Engineer: What is the target?

Analyst: A cytoplasmic protein from a Phycisphaerae bacterium, possibly just one domain of it. The site spans a helix, several strands and nearby loops.

Engineer: The binder is a nanobody, and numbering is sequential along each chain.

Target: MSDSEQPKLELEYPCQWEYRVIGGDEAAMRAAIEEVMEGRSHEVMAGGASAGGKWLTLIVTLEVVDEEERLALYEGLRNHEAIKIVL

Starting nanobody: EVQLVESGGGLVQPGGSLRLSCAASGSIYRVIDAAWYRQAPGKGRELVAGINDEDFKVYADSVKGRFTISRDNAKNTLYLQMNSLRPEDTAVYYCAFLIVFGRNRGVLTYWGQGTLVTVSS

Predicted complex (target, then binder):
């Protein structure tokens, strides 16, 4: 078996993409998102109500232009201390 | 091709228990982060519990102490043990996996189809 036998993601770029980030400090999470986005146009929405919840979800939506960008943004979000889970 | 198969839902009386499972099948390298969400009729989808690749766990306040998230990495399966169920836990429960397809090359989030949990006397 030669090269390239692992599955590949086949997304059509550019496309709208959504990251769900979970953390315990909304202000810190929003600051982290702004830092990772580096001025890219994006939207951030609350990911549903959890009455008095310590943990919250923010949904970050933007147009990504290729797989390299999509994966780099995943890594940026994952590596930020304010963000505990990225989906 | 990756598929998430949820199971374990059903009808249960208040105070009862259910265990939800979510198994990933297909050609994957590993699961990194995972979570359970739920959506009650007429409401938005809300976080129930999450677990990251370092086994750090988070729970919505409404379920803390009653629900336990866990996983079996060898089977690529996520679990939600739900104890002391209440009518307000009635919802469709969805699993979500962040999946890597090869040595951190491809990363994509997959959602299950949902499994209904009804808590009613």

How are the mutants judged?

Analyst: Each is compared with the incumbent, the best design so far. The structures, and every verdict on binding, are computed rather than measured.

Engineer: What does F56R do in CDR2?

Analyst: Predicted binding is reduced. F56 lies against the target's W55 and K84, and the mutant cannot be placed reliably. Arginine probably loses the aromatic packing while bringing positive charge near a lysine.

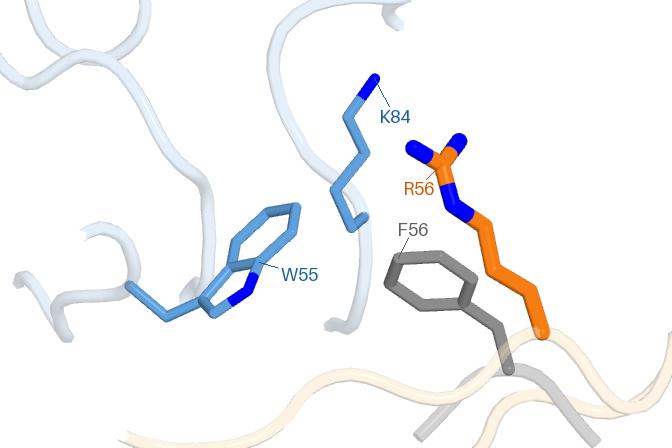
F56R beside target W55 and K84, with the old side chain gray, the new one orange and target residues blue. Only one of the repeated predictions is pictured each time, with dashes for its possible hydrogen bonds; the description keeps to bonds found in a majority of the models.

Engineer: And I32L in CDR1?

Analyst: Predicted binding is improved, making this the incumbent. Both side chains rest against target R78, while binder A96 gains contact with target L87. Leucine's different branching may seat the binder better, though the contacts explain little.

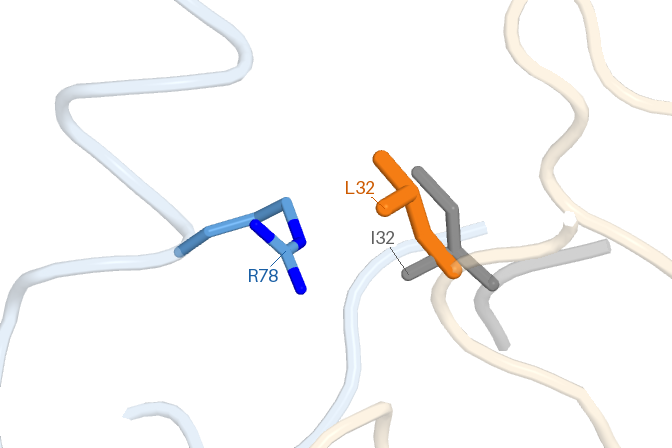
I32L beside target R78.

Engineer: What about A34G in CDR1 with R105T in CDR3?

Analyst: The pair reduces predicted binding. R105 hydrogen-bonds to the target's Q6 backbone and touches K8, whereas threonine only grazes E67 and L71. Position 34 stays marginal, but binder L32 loses target R78 and binder T109 loses its bond to target Y74. Either swap could be responsible.

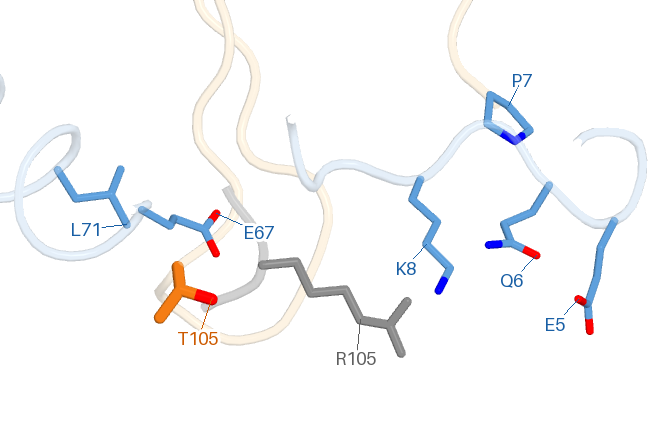
R105T with target Q6, K8, E67 and L71.

Engineer: Suppose we combine N52W in CDR2 and L108Y in CDR3?

Analyst: Predicted binding is greatly reduced, and no trustworthy pose emerges. In the incumbent, N52 hydrogen-bonds to the target's K84 backbone and L108 meets its L9 and W17. Tryptophan might crowd the first spot, or tyrosine's hydroxyl might suit the second poorly.

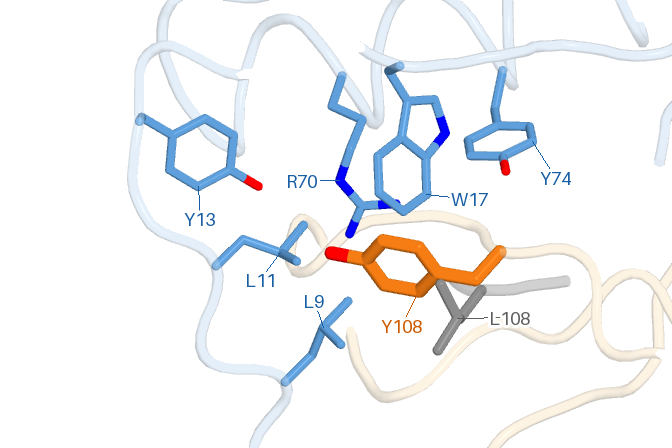
L108Y, overlaid on the earlier pose, near target L9 and W17.

Engineer: How do G106T and V107I fare in CDR3?

Analyst: They greatly improve predicted binding and enter the incumbent. Glycine hardly reaches the target helix, but threonine, with its hydroxyl, hydrogen-bonds to E67 and R70 there. I107 keeps valine's backbone bond to target R70 and its packing against L71 and Y74. The binder also gains contacts with target M1, Q6 and P7. Threonine's bonds are a plausible cause, though the swaps come together.

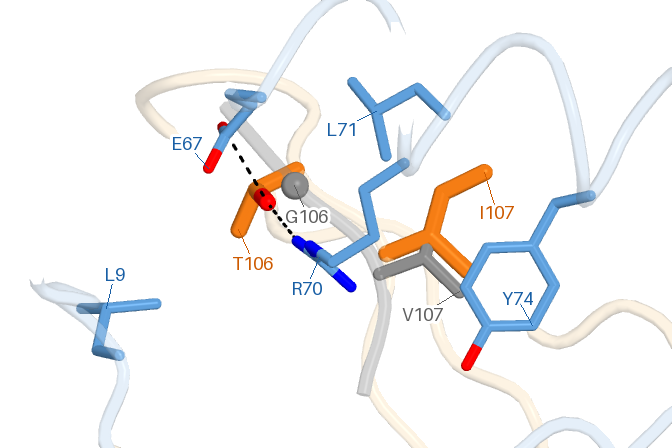
G106T and V107I beside target E67, R70, L71 and Y74.

Engineer: What happens with L32I, D53S, L98A and F101L, across all three CDRs?

Analyst: Predicted binding is essentially unchanged, so the incumbent stays. I32 adds target Y74, and S53 trades a salt bridge with target R78 for a hydrogen bond. A98 largely gives up target Y74 and L87, and L101 lets go of target L9. Gains and losses may cancel.

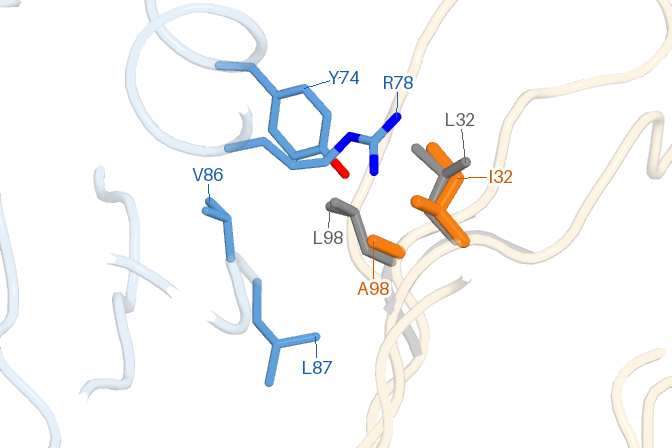
L98A and L32I with target Y74, R78, V86 and L87.

Engineer: And Y29F, D53S, G102L and L108F together?

Analyst: Predicted binding is improved, and all four carry forward. Leucine at 108 touches target P7, L9 and W17; phenylalanine also reaches K8, L11 and R70, suggesting that its ring fills this largely nonpolar pocket better. S53 again hydrogen-bonds to target R78, while positions 29 and 102 have no lasting contact before or after. No swap is isolated here.

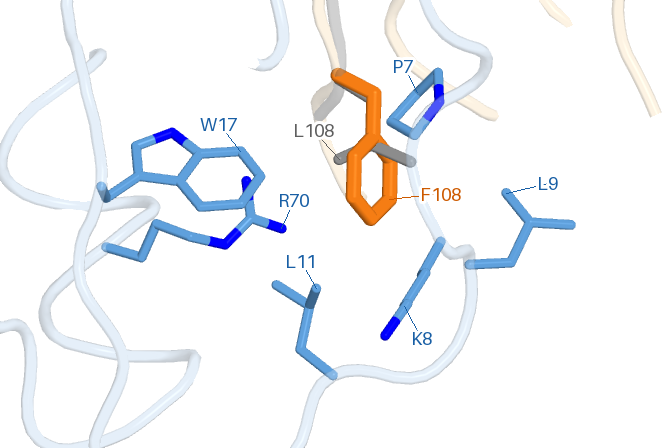
L108F among target P7, K8, L9, L11, W17 and R70.

Engineer: What comes of S53D with L98I, F108N and T109R?

Analyst: A large reduction in predicted binding. Of phenylalanine's partners, small, polar N108 keeps only target W17, and I98 loses target V86. R109 forms a salt bridge with target E18 but approaches the like-charged R20. D53 regains its salt bridge with target R78. The emptied pocket may outweigh both bridges.

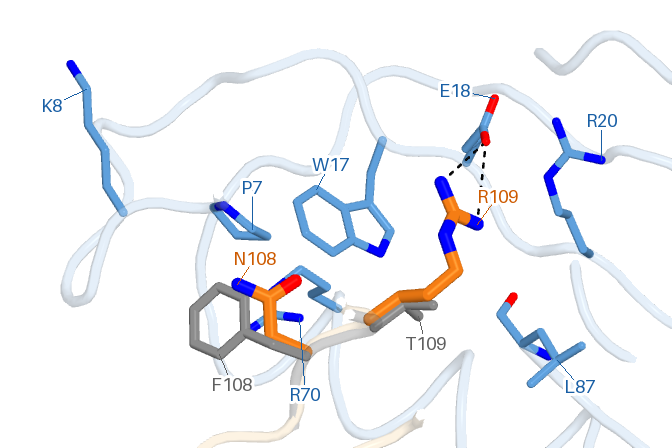
F108N and T109R near target W17, E18, R20 and L87.

Engineer: What if I107V is made alone?

Analyst: That leaves predicted binding about the same, and I107 stays. Valine retains the backbone bond to target R70 and the contacts with L71 and Y74. The extra carbon seems dispensable, pointing to G106T as the likelier source of that pair's gain.

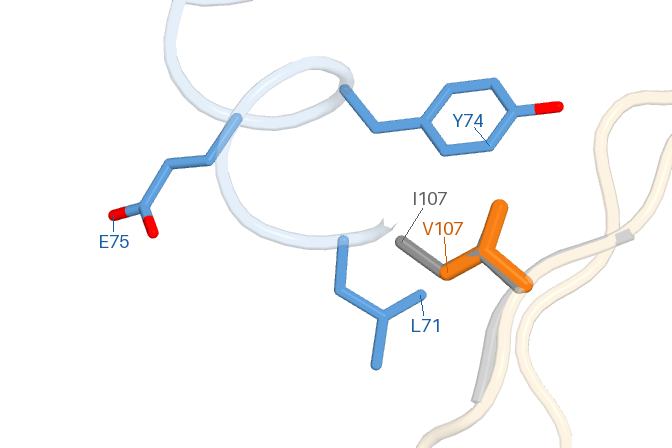
I107V beside target L71, Y74 and E75.

Engineer: How about D33S in CDR1?

Analyst: Predicted binding is reduced. Serine keeps the hydrogen bond to the target's V86 backbone but loses aspartate's salt bridge with R78 and contact with I85. Binder S53 also loses its bond to R78. Negative charge here apparently helps hold that arginine.

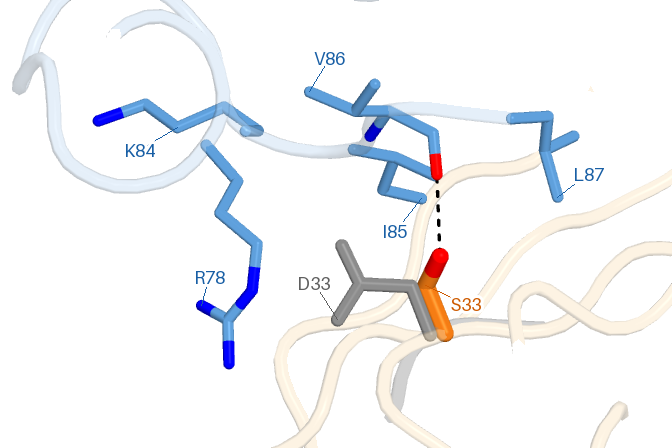
D33S with target R78, I85 and V86.

Engineer: And D33K with I51S in CDR2?

Analyst: Here predicted binding is sharply reduced, and the binder's placement is uncertain. Lysine would put positive charge where aspartate pairs with target R78. I51 only brushes target I85, but serine there could disturb the nanobody's own packing.

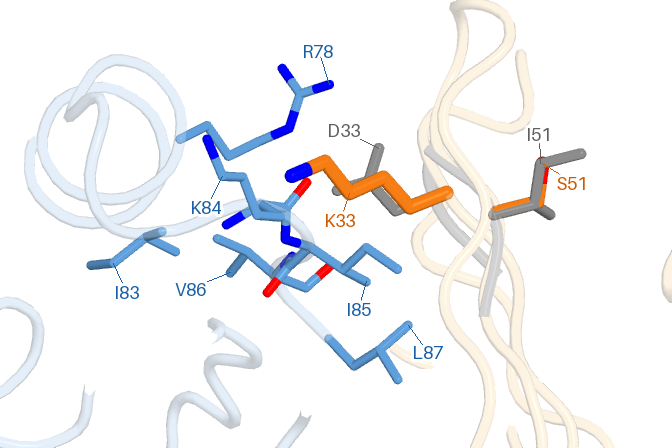
D33K and I51S, overlaid on the earlier pose, near target R78 and I85.

Engineer: What do D33L and F108Y give?

Analyst: Greatly reduced predicted binding, with no dependable pose. Leucine cannot make aspartate's salt bridge or side-chain hydrogen bond, and tyrosine adds a hydroxyl to the ring beside target W17. Tyrosine never appears alone at 108, so its share is unclear.

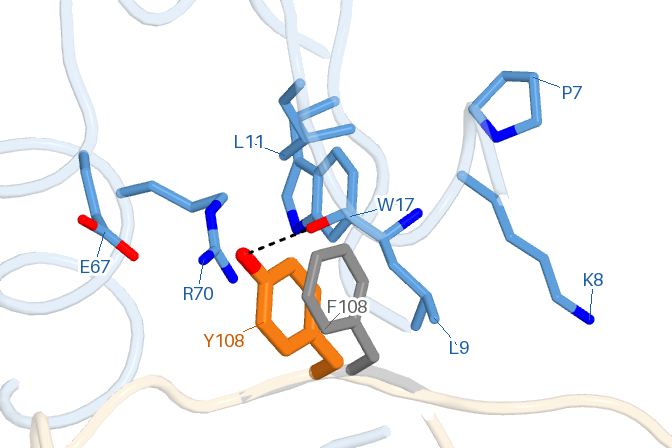
F108Y with target L9, L11, W17 and R70.

Engineer: Consider L32Y, V58F, T106R and F108N.

Analyst: This mutant reduces predicted binding heavily. Y32 still meets target R78, and F58 adds target K84 to W55 and I85. R106 replaces threonine's bonds with a salt bridge to target E67 and a bond to the L9 backbone, but sits near positive R70. N108 scarcely engages the pocket, a likely cost shared with the earlier asparagine mutant.

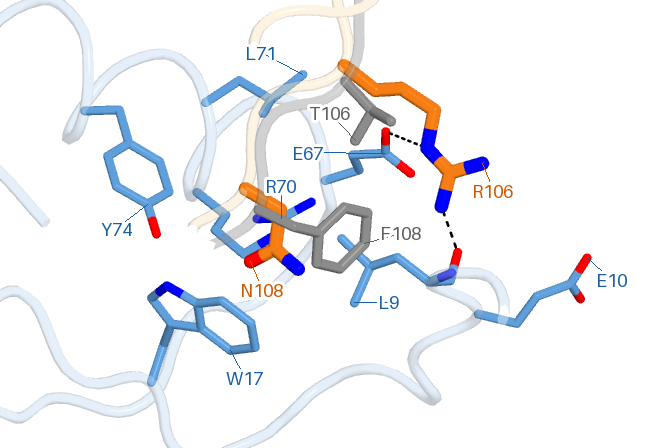
F108N and T106R near target L9, W17, E67 and R70.

Engineer: What about D33I with V58Y in CDR2?

Analyst: Predicted binding is much reduced, and the pose is unresolved. Isoleucine removes the charge facing target R78, while tyrosine may be bulky for valine's place against target W55 and I85. Their effects cannot be separated.

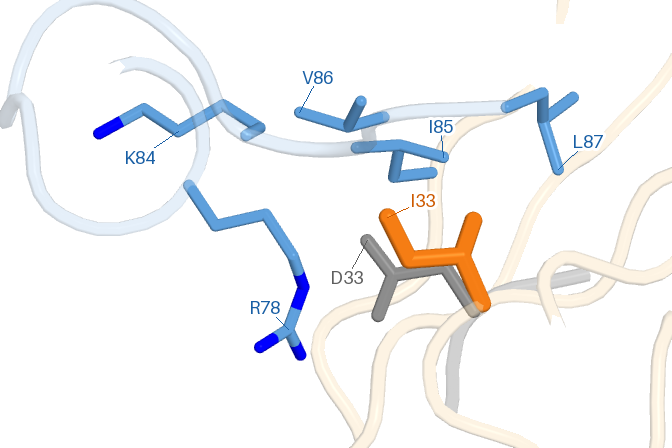
D33I, overlaid on the earlier pose, near target R78, I85 and V86.

Engineer: And I51P, F56W, V58P and R105H?

Analyst: Together they reduce predicted binding severely, leaving no credible placement. Prolines could distort the strands around CDR2, and tryptophan enlarges the ring facing target W55 and K84. R105 only skims target L71 in the incumbent, so its contacts explain little.

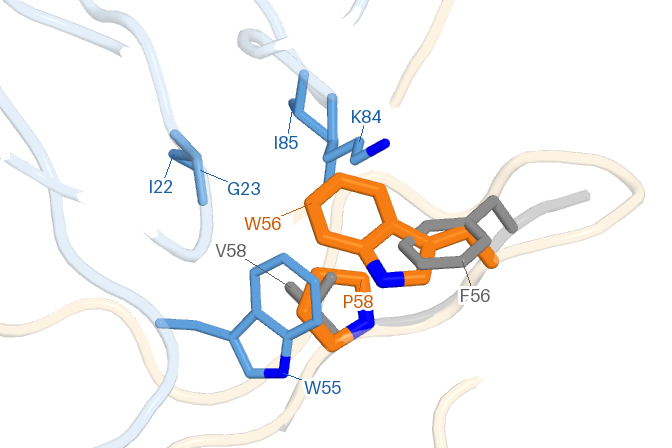
F56W and V58P, overlaid on the earlier pose, near target W55, K84 and I85.

Engineer: How does A34M do?

Analyst: Predicted binding is effectively unchanged, and alanine stays. Methionine, like alanine, makes only glancing contact with target I85 and L87, while binder Y37 shifts its packing from target L87 to R20. The added length seems to buy nothing.

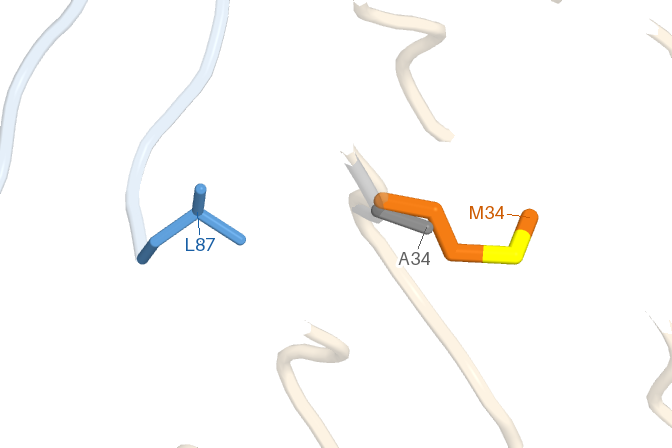
A34M beside target L87.

Engineer: And F108P?

Analyst: On its own, it greatly reduces predicted binding. Proline keeps target P7 and L9 but loses K8, L11, W17 and R70. Farther away, binder L32 and the D33 salt bridge both part from target R78. Proline probably underfills the pocket and may bend CDR3, unsettling the wider interface.

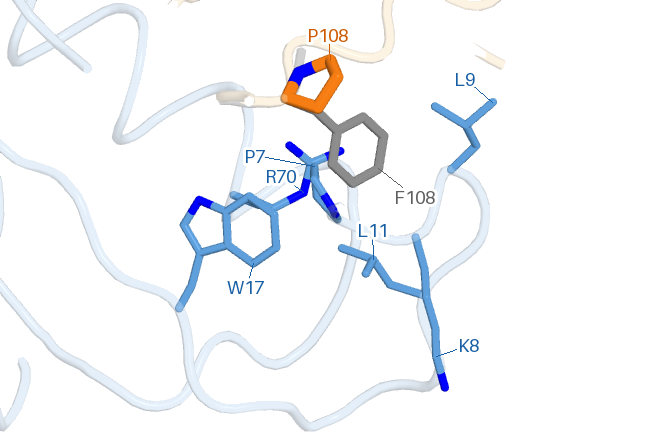
F108P among target P7, L9, L11, W17 and R70.

Engineer: What follows from N52M with I107M?

Analyst: Predicted binding is strongly reduced. M107 preserves isoleucine's contacts, whereas M52 touches target K84 and I85 without asparagine's bond to the K84 backbone. Binder S53, V58 and L98 also lose contacts, though bonds appear elsewhere. The missing asparagine bond is a reasonable but unproven cause.

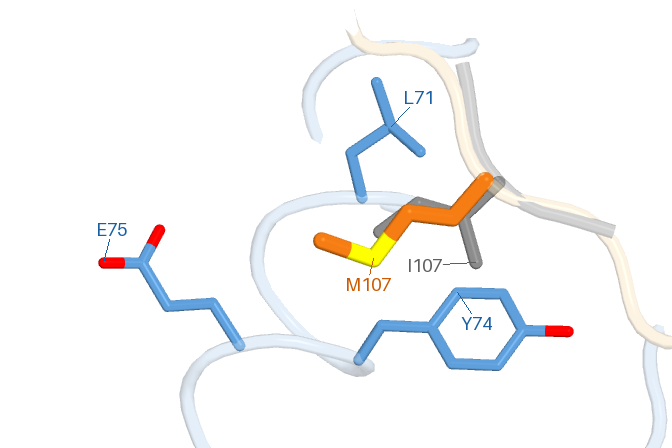
I107M beside target L71, Y74 and E75.

Engineer: What does T109F do in CDR3?

Analyst: It brings a large reduction in predicted binding. Both residues contact target L87, but binder A96 now loses that leucine, binder W111 loses target R20, and binder D61 loses target G53. The ring may wedge the surfaces apart.

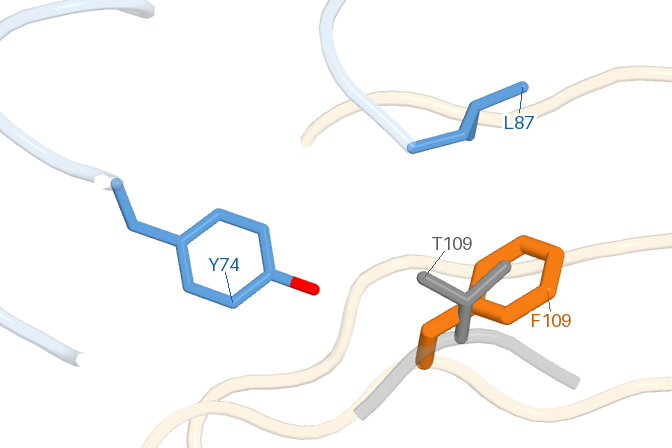
T109F with target Y74 and L87.

Engineer: Which design is best overall?

Analyst: The incumbent carrying Y29F, I32L, D53S, G102L, G106T, V107I and L108F. Its predicted binding is greatly improved over the start, and its interface is modelled with confidence.

Its sequence: EVQLVESGGGLVQPGGSLRLSCAASGSIFRVLDAAWYRQAPGKGRELVAGINSEDFKVYADSVKGRFTISRDNAKNTLYLQMNSLRPEDTAVYYCAFLIVFLRNRTIFTYWGQGTLVTVSS

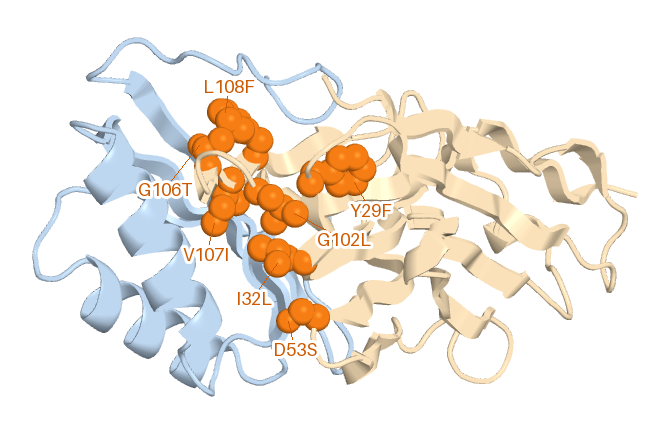
The whole complex, with the target pale blue, the binder pale orange and side chains differing from the start as orange spheres.

Engineer: So what does this target want from a binder?

Analyst: The predictions favor phenylalanine at binder position 108, in the pocket around target L9, L11 and W17. Along the target helix, they favor threonine at 106 bonding to E67 and R70, isoleucine or valine at 107 against L71 and Y74, and leucine at 32 with aspartate at 33 facing R78. Near the target's C-terminal strand, they favor keeping the binder's N52 for its backbone-directed bond, aromatic F56 against target W55, and compact T109 beside target L87.

They disfavor losing the negative charge at 33, arginine at 56, proline at 108 and a bulky ring at 109. Asparagine or tyrosine at 108 and large replacements at 52 also look unfavorable, though that evidence comes only from combined swaps.